Researcher: The target is the bacterial UPF0336 protein Ndas_5102, and the binder is a 93-residue minibinder.

Target: MAINPDYLGREYPAPEAYEVTRGKIREFAEAVNDPNPVYTDQASARAAGHPDVVAPPTFPVILGMAGSAQAIADPDLGLDFSRVVHGDQSFRYSRPLHAGDVLSSVTRITAIRALGGNELITLETAAHDADGEHVVTATMMLVARGGEA

Starting design: GKKEKELRYRFPFTDDDYIEEAEDEDEVDKQLDKIAKKYAKKKGLSKDERKELKKNLEKMYKILSEYDKGPDGRKLILYLLNNFPYMRNVELQ

In silico complex, binder last:
Amino acid sequence: MAINPDYLGREYPAPEAYEVTRGKIREFAEAVNDPNPVYTDQASARAAGHPDVVAPPTFPVILGMAGSAQAIADPDLGLDFSRVVHGDQSFRYSRPLHAGDVLSSVTRITAIRALGGNELITLETAAHDADGEHVVTATMMLVARGGEA
Amino acid sequence: GKKEKELRYRFPFTDDDYIEEAEDEDEVDKQLDKIAKKYAKKKGLSKDERKELKKNLEKMYKILSEYDKGPDGRKLILYLLNNFPYMRNVELQ
């Protein structure tokens, strides 16, 4: 198996906290083509019960991608991303993200398994706010082909 | 404590949509154009809608690539965009 199973449980802390800004939320909302005013208009977001504009639900993909890139870059893990043929992305929220959140994140390898001629790896990126409270976990599951000549 | 809500957003990648490694920004642009054309054909988008999709893909790529500009990071981003080009809340299971 090319993926090193001893790396189960390995952690990759983000080197810097991530500040969620109104500008980035707007950029993301435009990129996903979602015109919901809670992403751009503070009055609308506050009327909906949020302290500031809220990030679109898939926004944590930014953190999960950065965290997964840390793990993929680890040469001792043995994940050859050129062989990836399947993936799955999910998010588990304790609360919505909003502008002003400053997030510390850690990516952890939570599963490494052989699936016949393929290999499965799961990476969870957990983000906590400045008070240490969990906000969201982004989960990336990848299946890579193995066993080809 | 806080009341935790489990909001799960899952979008499976498909194995029919292999993405080639992109070595530079010109190759990324070609891959984004292929993604936009494929999705536009699948959804019956007009020429103008396809152009708008391409612009949205470029914006998303720039947002996601801020944290890793290596070839593996580029491939992961392109793979996600190929399978989920709008990256918005589409299905909860």

How does the binder sit?

Modeller: The structures are modelled, so every effect on binding is a prediction, not a measurement. The binder's first strand runs alongside target residues Asp88 to Tyr93. Its second helix lies against the target's Phe28, Ala31 and Ile62, while its third covers the target's Met65, Phe81 and Val84 to His86.

Researcher: Taking that as the parent, what does N56Y do in the second helix?

Modeller: It is predicted to be tolerated. Asparagine rests against target Ala31, whereas tyrosine reaches target Asn33 and hydrogen-bonds to it. The exchange brings no net benefit, so the parent stays.

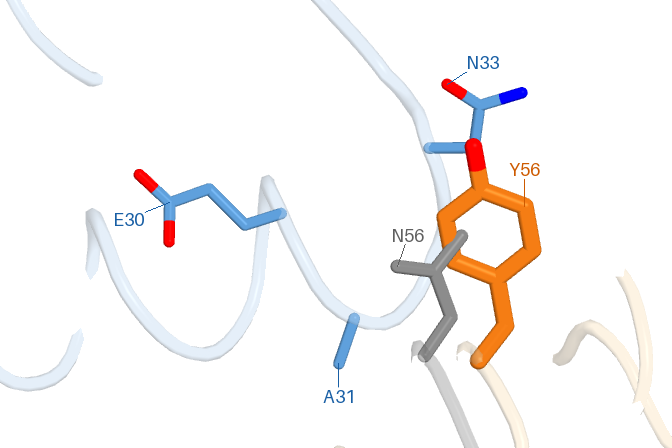
N56Y near target Glu30, Ala31 and Asn33, with the old side chain gray, the new one orange and target residues blue. Throughout, dashed lines are the polar contacts of just the one model drawn; the text counts only contacts that most of the models share.

Researcher: And F11R in the strand, with L64Y in the second helix?

Modeller: The pair is predicted to be damaging. Arginine loses phenylalanine's contact with target Gln89 and only grazes Gly87. Tyrosine keeps leucine's target partners, Val61 and Ile62, and adds Met65. Its hydroxyl may suit that greasy patch poorly, but either mutation could be responsible.

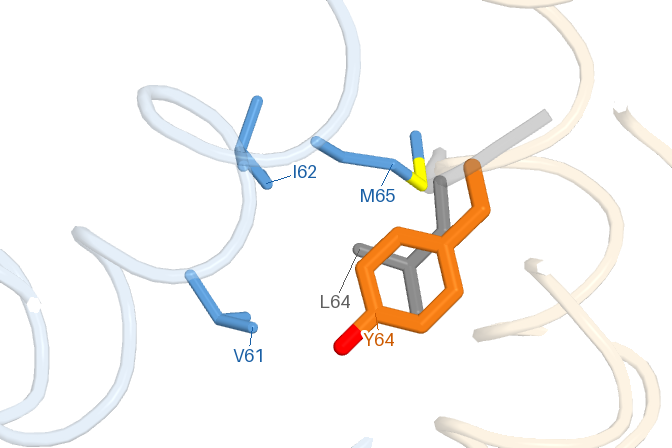
L64Y beside target Val61, Ile62 and Met65.

Researcher: What about F11N alone?

Modeller: The prediction is neutral. Asparagine gives up the packing against target Gln89 and finds no lasting partner, which suggests the ring is dispensable here.

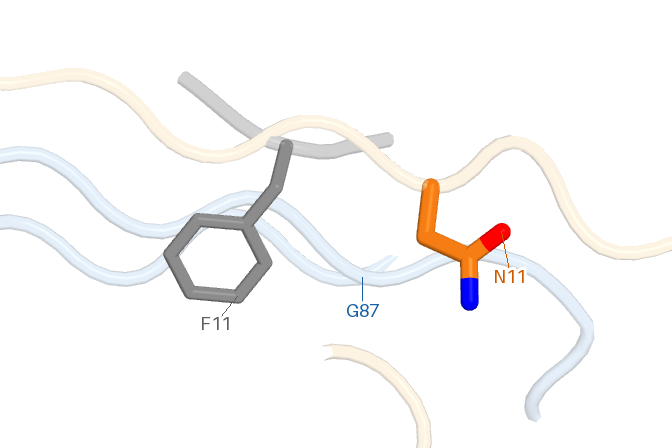
F11N near target Gly87, with the old binder overlaid on the new pose.

Researcher: And F11I?

Modeller: This is predicted to be tolerated too. Isoleucine retains target Gln89 and adds His86, although the binder's Phe13 and Tyr79 each lose an interaction with that histidine. The parent keeps phenylalanine.

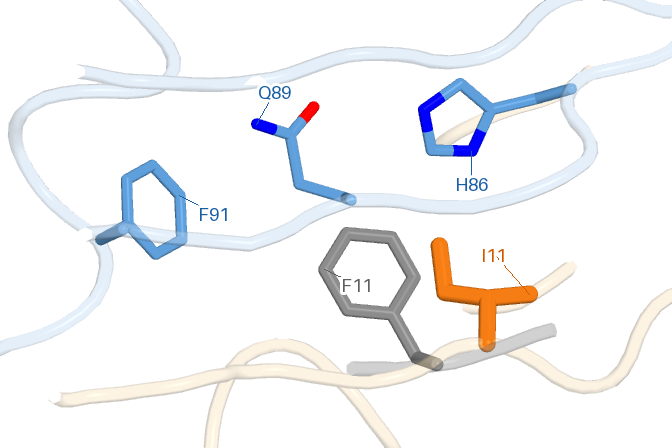
F11I with target His86, Gln89 and Phe91.

Researcher: How do L80F and Y86G fare together in the third helix?

Modeller: They are predicted to be tolerated, without gain. Phenylalanine extends leucine's contact with target Met65 to Val61 and His86, while glycine gives up tyrosine's contact with target Asn33. The effects might cancel, or both might be small.

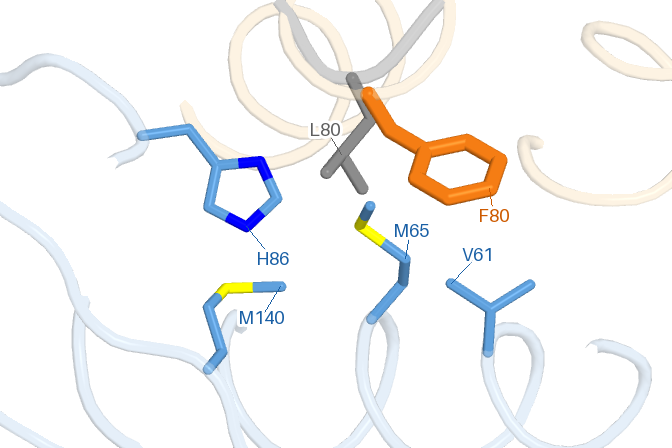
L80F among target Val61, Met65, His86 and Met140.

Researcher: What does L80V do?

Modeller: It comes out neutral in the prediction. Valine still reaches target Met65, so a smaller hydrophobic side chain seems sufficient. The starting design remains the parent.

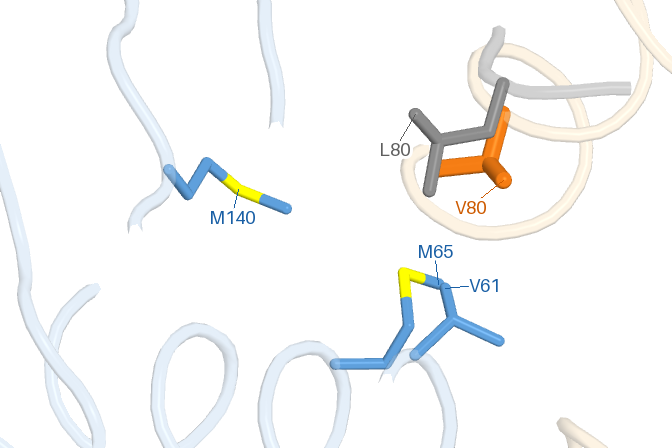
L80V near target Val61, Met65 and Met140.

Researcher: And K59W in the second helix?

Modeller: That is predicted to be severely damaging. Lysine lies against target Ala31, but with tryptophan the binder cannot be placed reliably. A bulky ring may not fit where a flexible chain does, though there are no new contacts to confirm this.

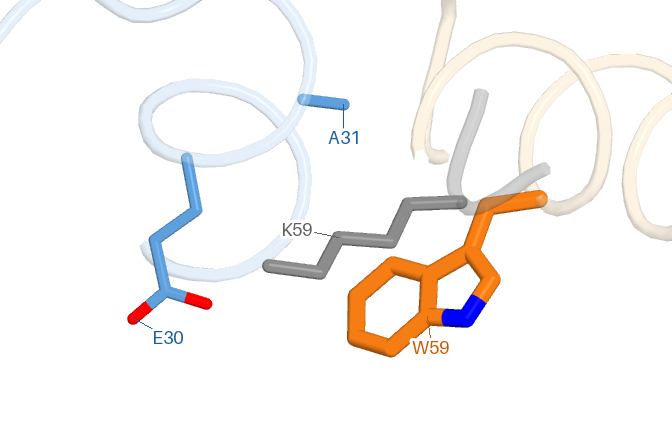
K59W overlaid on the parent's pose, beside target Glu30 and Ala31.

Researcher: What about D68V, in the loop after that helix?

Modeller: It is predicted to be advantageous, and this design becomes the parent. Aspartate touches target Ala69, while valine touches both Ala69 and Met65. Those side chains are nonpolar, so they probably favor valine over a carboxylate that is costly to shield from water.

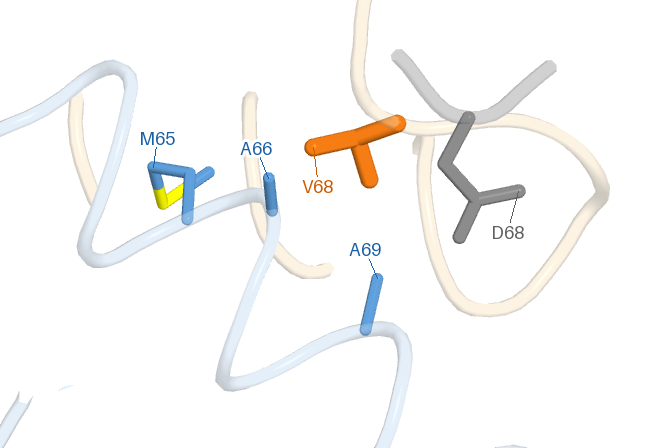
D68V with target Met65, Ala66 and Ala69.

Researcher: On that parent, what happens with L7I in the strand plus L64V?

Modeller: Together they are predicted to be damaging. Isoleucine keeps target Pro57 and the backbone hydrogen bond to Phe91, but loses leucine's packing against Phe91. Valine trades target Ile62 for Met65. Branching close to the backbone may spoil either fit, and the two effects cannot be separated.

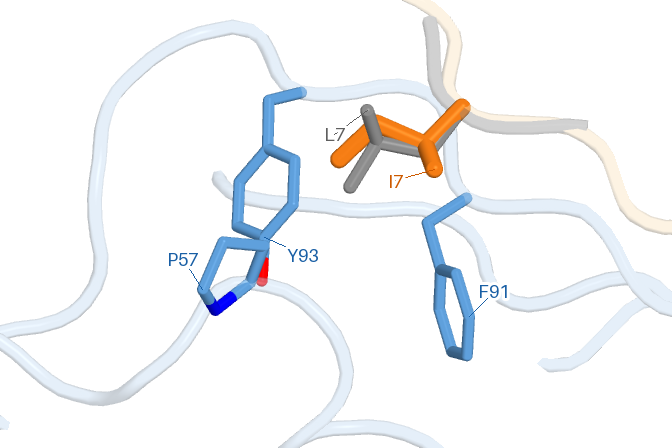
L7I beside target Pro57, Phe91 and Tyr93.

Researcher: And D72Y in the third helix?

Modeller: This mutation is predicted to be tolerated. Tyrosine keeps aspartate's contact with target Ile72 and adds Phe81, while binder Leu76 loses target Leu142. With no overall gain, it is not carried forward.

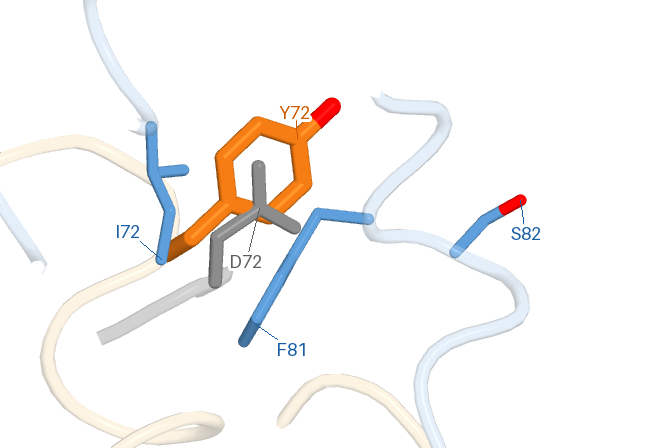
D72Y near target Ile72, Phe81 and Ser82.

Researcher: What does L64W do by itself?

Modeller: It is predicted to be damaging. Leucine touches target Ile62 in this parent, and tryptophan spreads onto Val61 and Met65 too, while contacts along the binder's third helix shift. Since the designs with tyrosine or valine here also suffer, leucine's size and shape may fit best, although only tryptophan is tested alone.

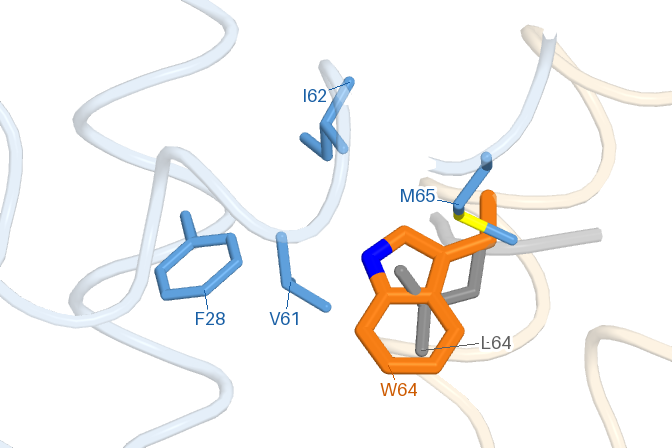
L64W among target Phe28, Val61, Ile62 and Met65.

Researcher: How about E6L in the strand?

Modeller: The predicted effect is neutral. Both side chains only brush target Phe91 and Arg92, so leucine probably has little surface to bury.

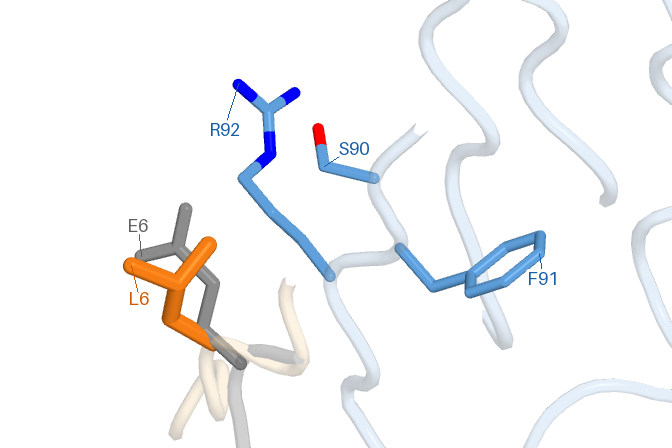
E6L alongside target Ser90, Phe91 and Arg92.

Researcher: And Y79I in the third helix?

Modeller: This one is predicted to be advantageous, and it joins D68V in the parent. Tyrosine lies against target Val84 and Val85; isoleucine holds both and adds His86. Binder Leu76 also gains target Ala69, and binder Phe84 moves from target Thr58 to His86 and Gln89. The more compact side chain may let the helix settle against the target's strand.

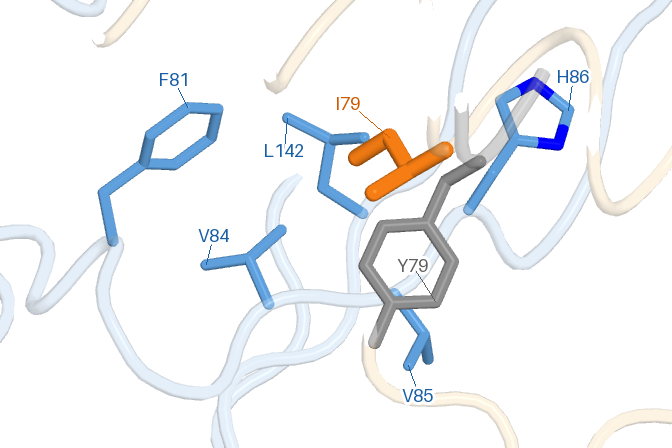
Y79I with target Phe81, Val84, Val85, His86 and Leu142.

Researcher: What about Y9F in the strand combined with L80F?

Modeller: The combination is predicted to be advantageous, and both are carried forward. Binder Phe9 keeps target Thr58 and the backbone hydrogen bond to Gln89, but loses tyrosine's packing against Gln89 and Phe91. Binder Phe80 meets target Val61, Met65 and His86, just as leucine does in the parent. Elsewhere, binder Leu7 gains target Phe91 and binder Leu64 gains target Met65. These contacts do not clearly explain the gain, and neither mutation can take the credit alone.

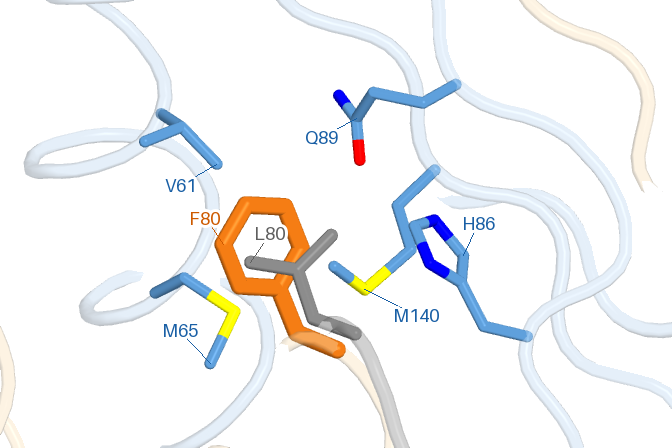
L80F amid target Val61, Met65, His86, Gln89 and Met140.

Researcher: And E52D in the second helix, with R88M in the loop after the third?

Modeller: They are predicted to be tolerated, leaving the parent unchanged. The shorter aspartate loses glutamate's hydrogen bond to target Asn33, while methionine leans on target Val32 as arginine does. Neither that bond nor arginine's charge seems essential.

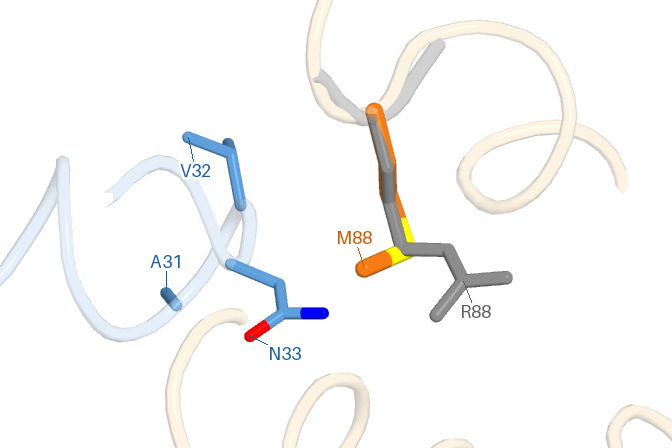
R88M near target Ala31, Val32 and Asn33.

Researcher: What do K3Y and N89H do, in loops at opposite ends of the chain?

Modeller: This design is predicted to be neutral and is not kept. Lysine skims target Tyr93 and Ser94, whereas tyrosine lies along Tyr93 to Pro96. Histidine replaces asparagine's backbone hydrogen bond to target Val32 with a bond to the Asn33 backbone. Binder Glu4 loses its salt bridge to target Arg92, perhaps offsetting the added packing.

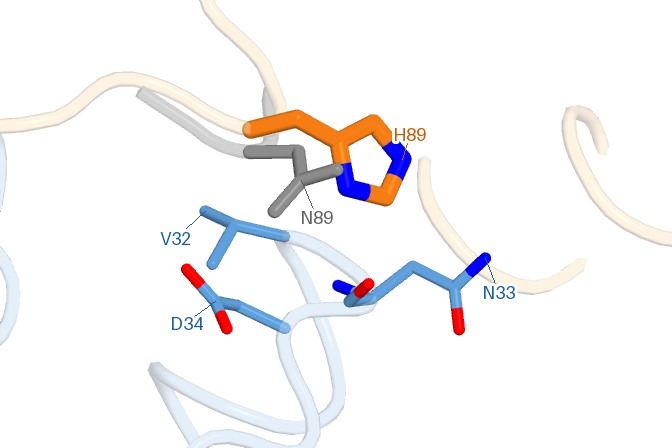
N89H beside target Val32, Asn33 and Asp34.

Researcher: And E52D with D72E?

Modeller: That pair is predicted to be tolerated, with no improvement. E52D again removes the hydrogen bond to target Asn33, and D72E preserves both the charge and the contact with target Phe81.

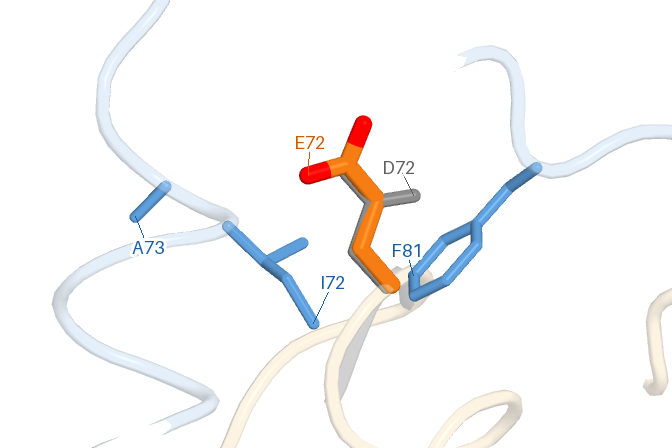
D72E near target Ile72, Ala73 and Phe81.

Researcher: Which design is best overall?

Modeller: The one carrying Y9F, D68V, Y79I and L80F. It is predicted to bind far better than the start, with a confidently modelled interface.

Its sequence: GKKEKELRFRFPFTDDDYIEEAEDEDEVDKQLDKIAKKYAKKKGLSKDERKELKKNLEKMYKILSEYVKGPDGRKLILIFLNNFPYMRNVELQ

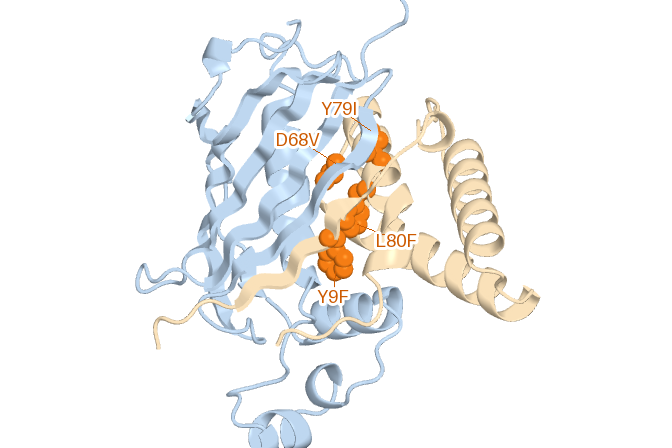
The final complex, with the target pale blue, the binder pale orange and side chains that differ from the start as orange spheres.

Researcher: So what does this target want from a binder?

Modeller: The predictions favor a paired strand next to closely fitting hydrophobic helices. Binder residues 5, 7, 9 and 11 form backbone hydrogen bonds with target Tyr93, Phe91, Gln89 and Gly87. Salt bridges join binder Arg8 and Arg10 to target Asp88, and binder Glu4 to target Arg92.

The target's patch around Phe28, Ile62, Met65 and Ala69 favors nonpolar partners: the binder's Met60, Ile63, Leu64 and Leu76, with valine preferred to aspartate at 68. Isoleucine is favored over tyrosine at binder position 79, and phenylalanines at 9 and 80 are favored as a pair. Binder positions 6, 52, 56 and 72 appear permissive.

The predictions argue against tryptophan at binder position 59 or 64, and against the pairs F11R with L64Y and L7I with L64V. They favor matching the local shape and polarity over simply touching more of the target.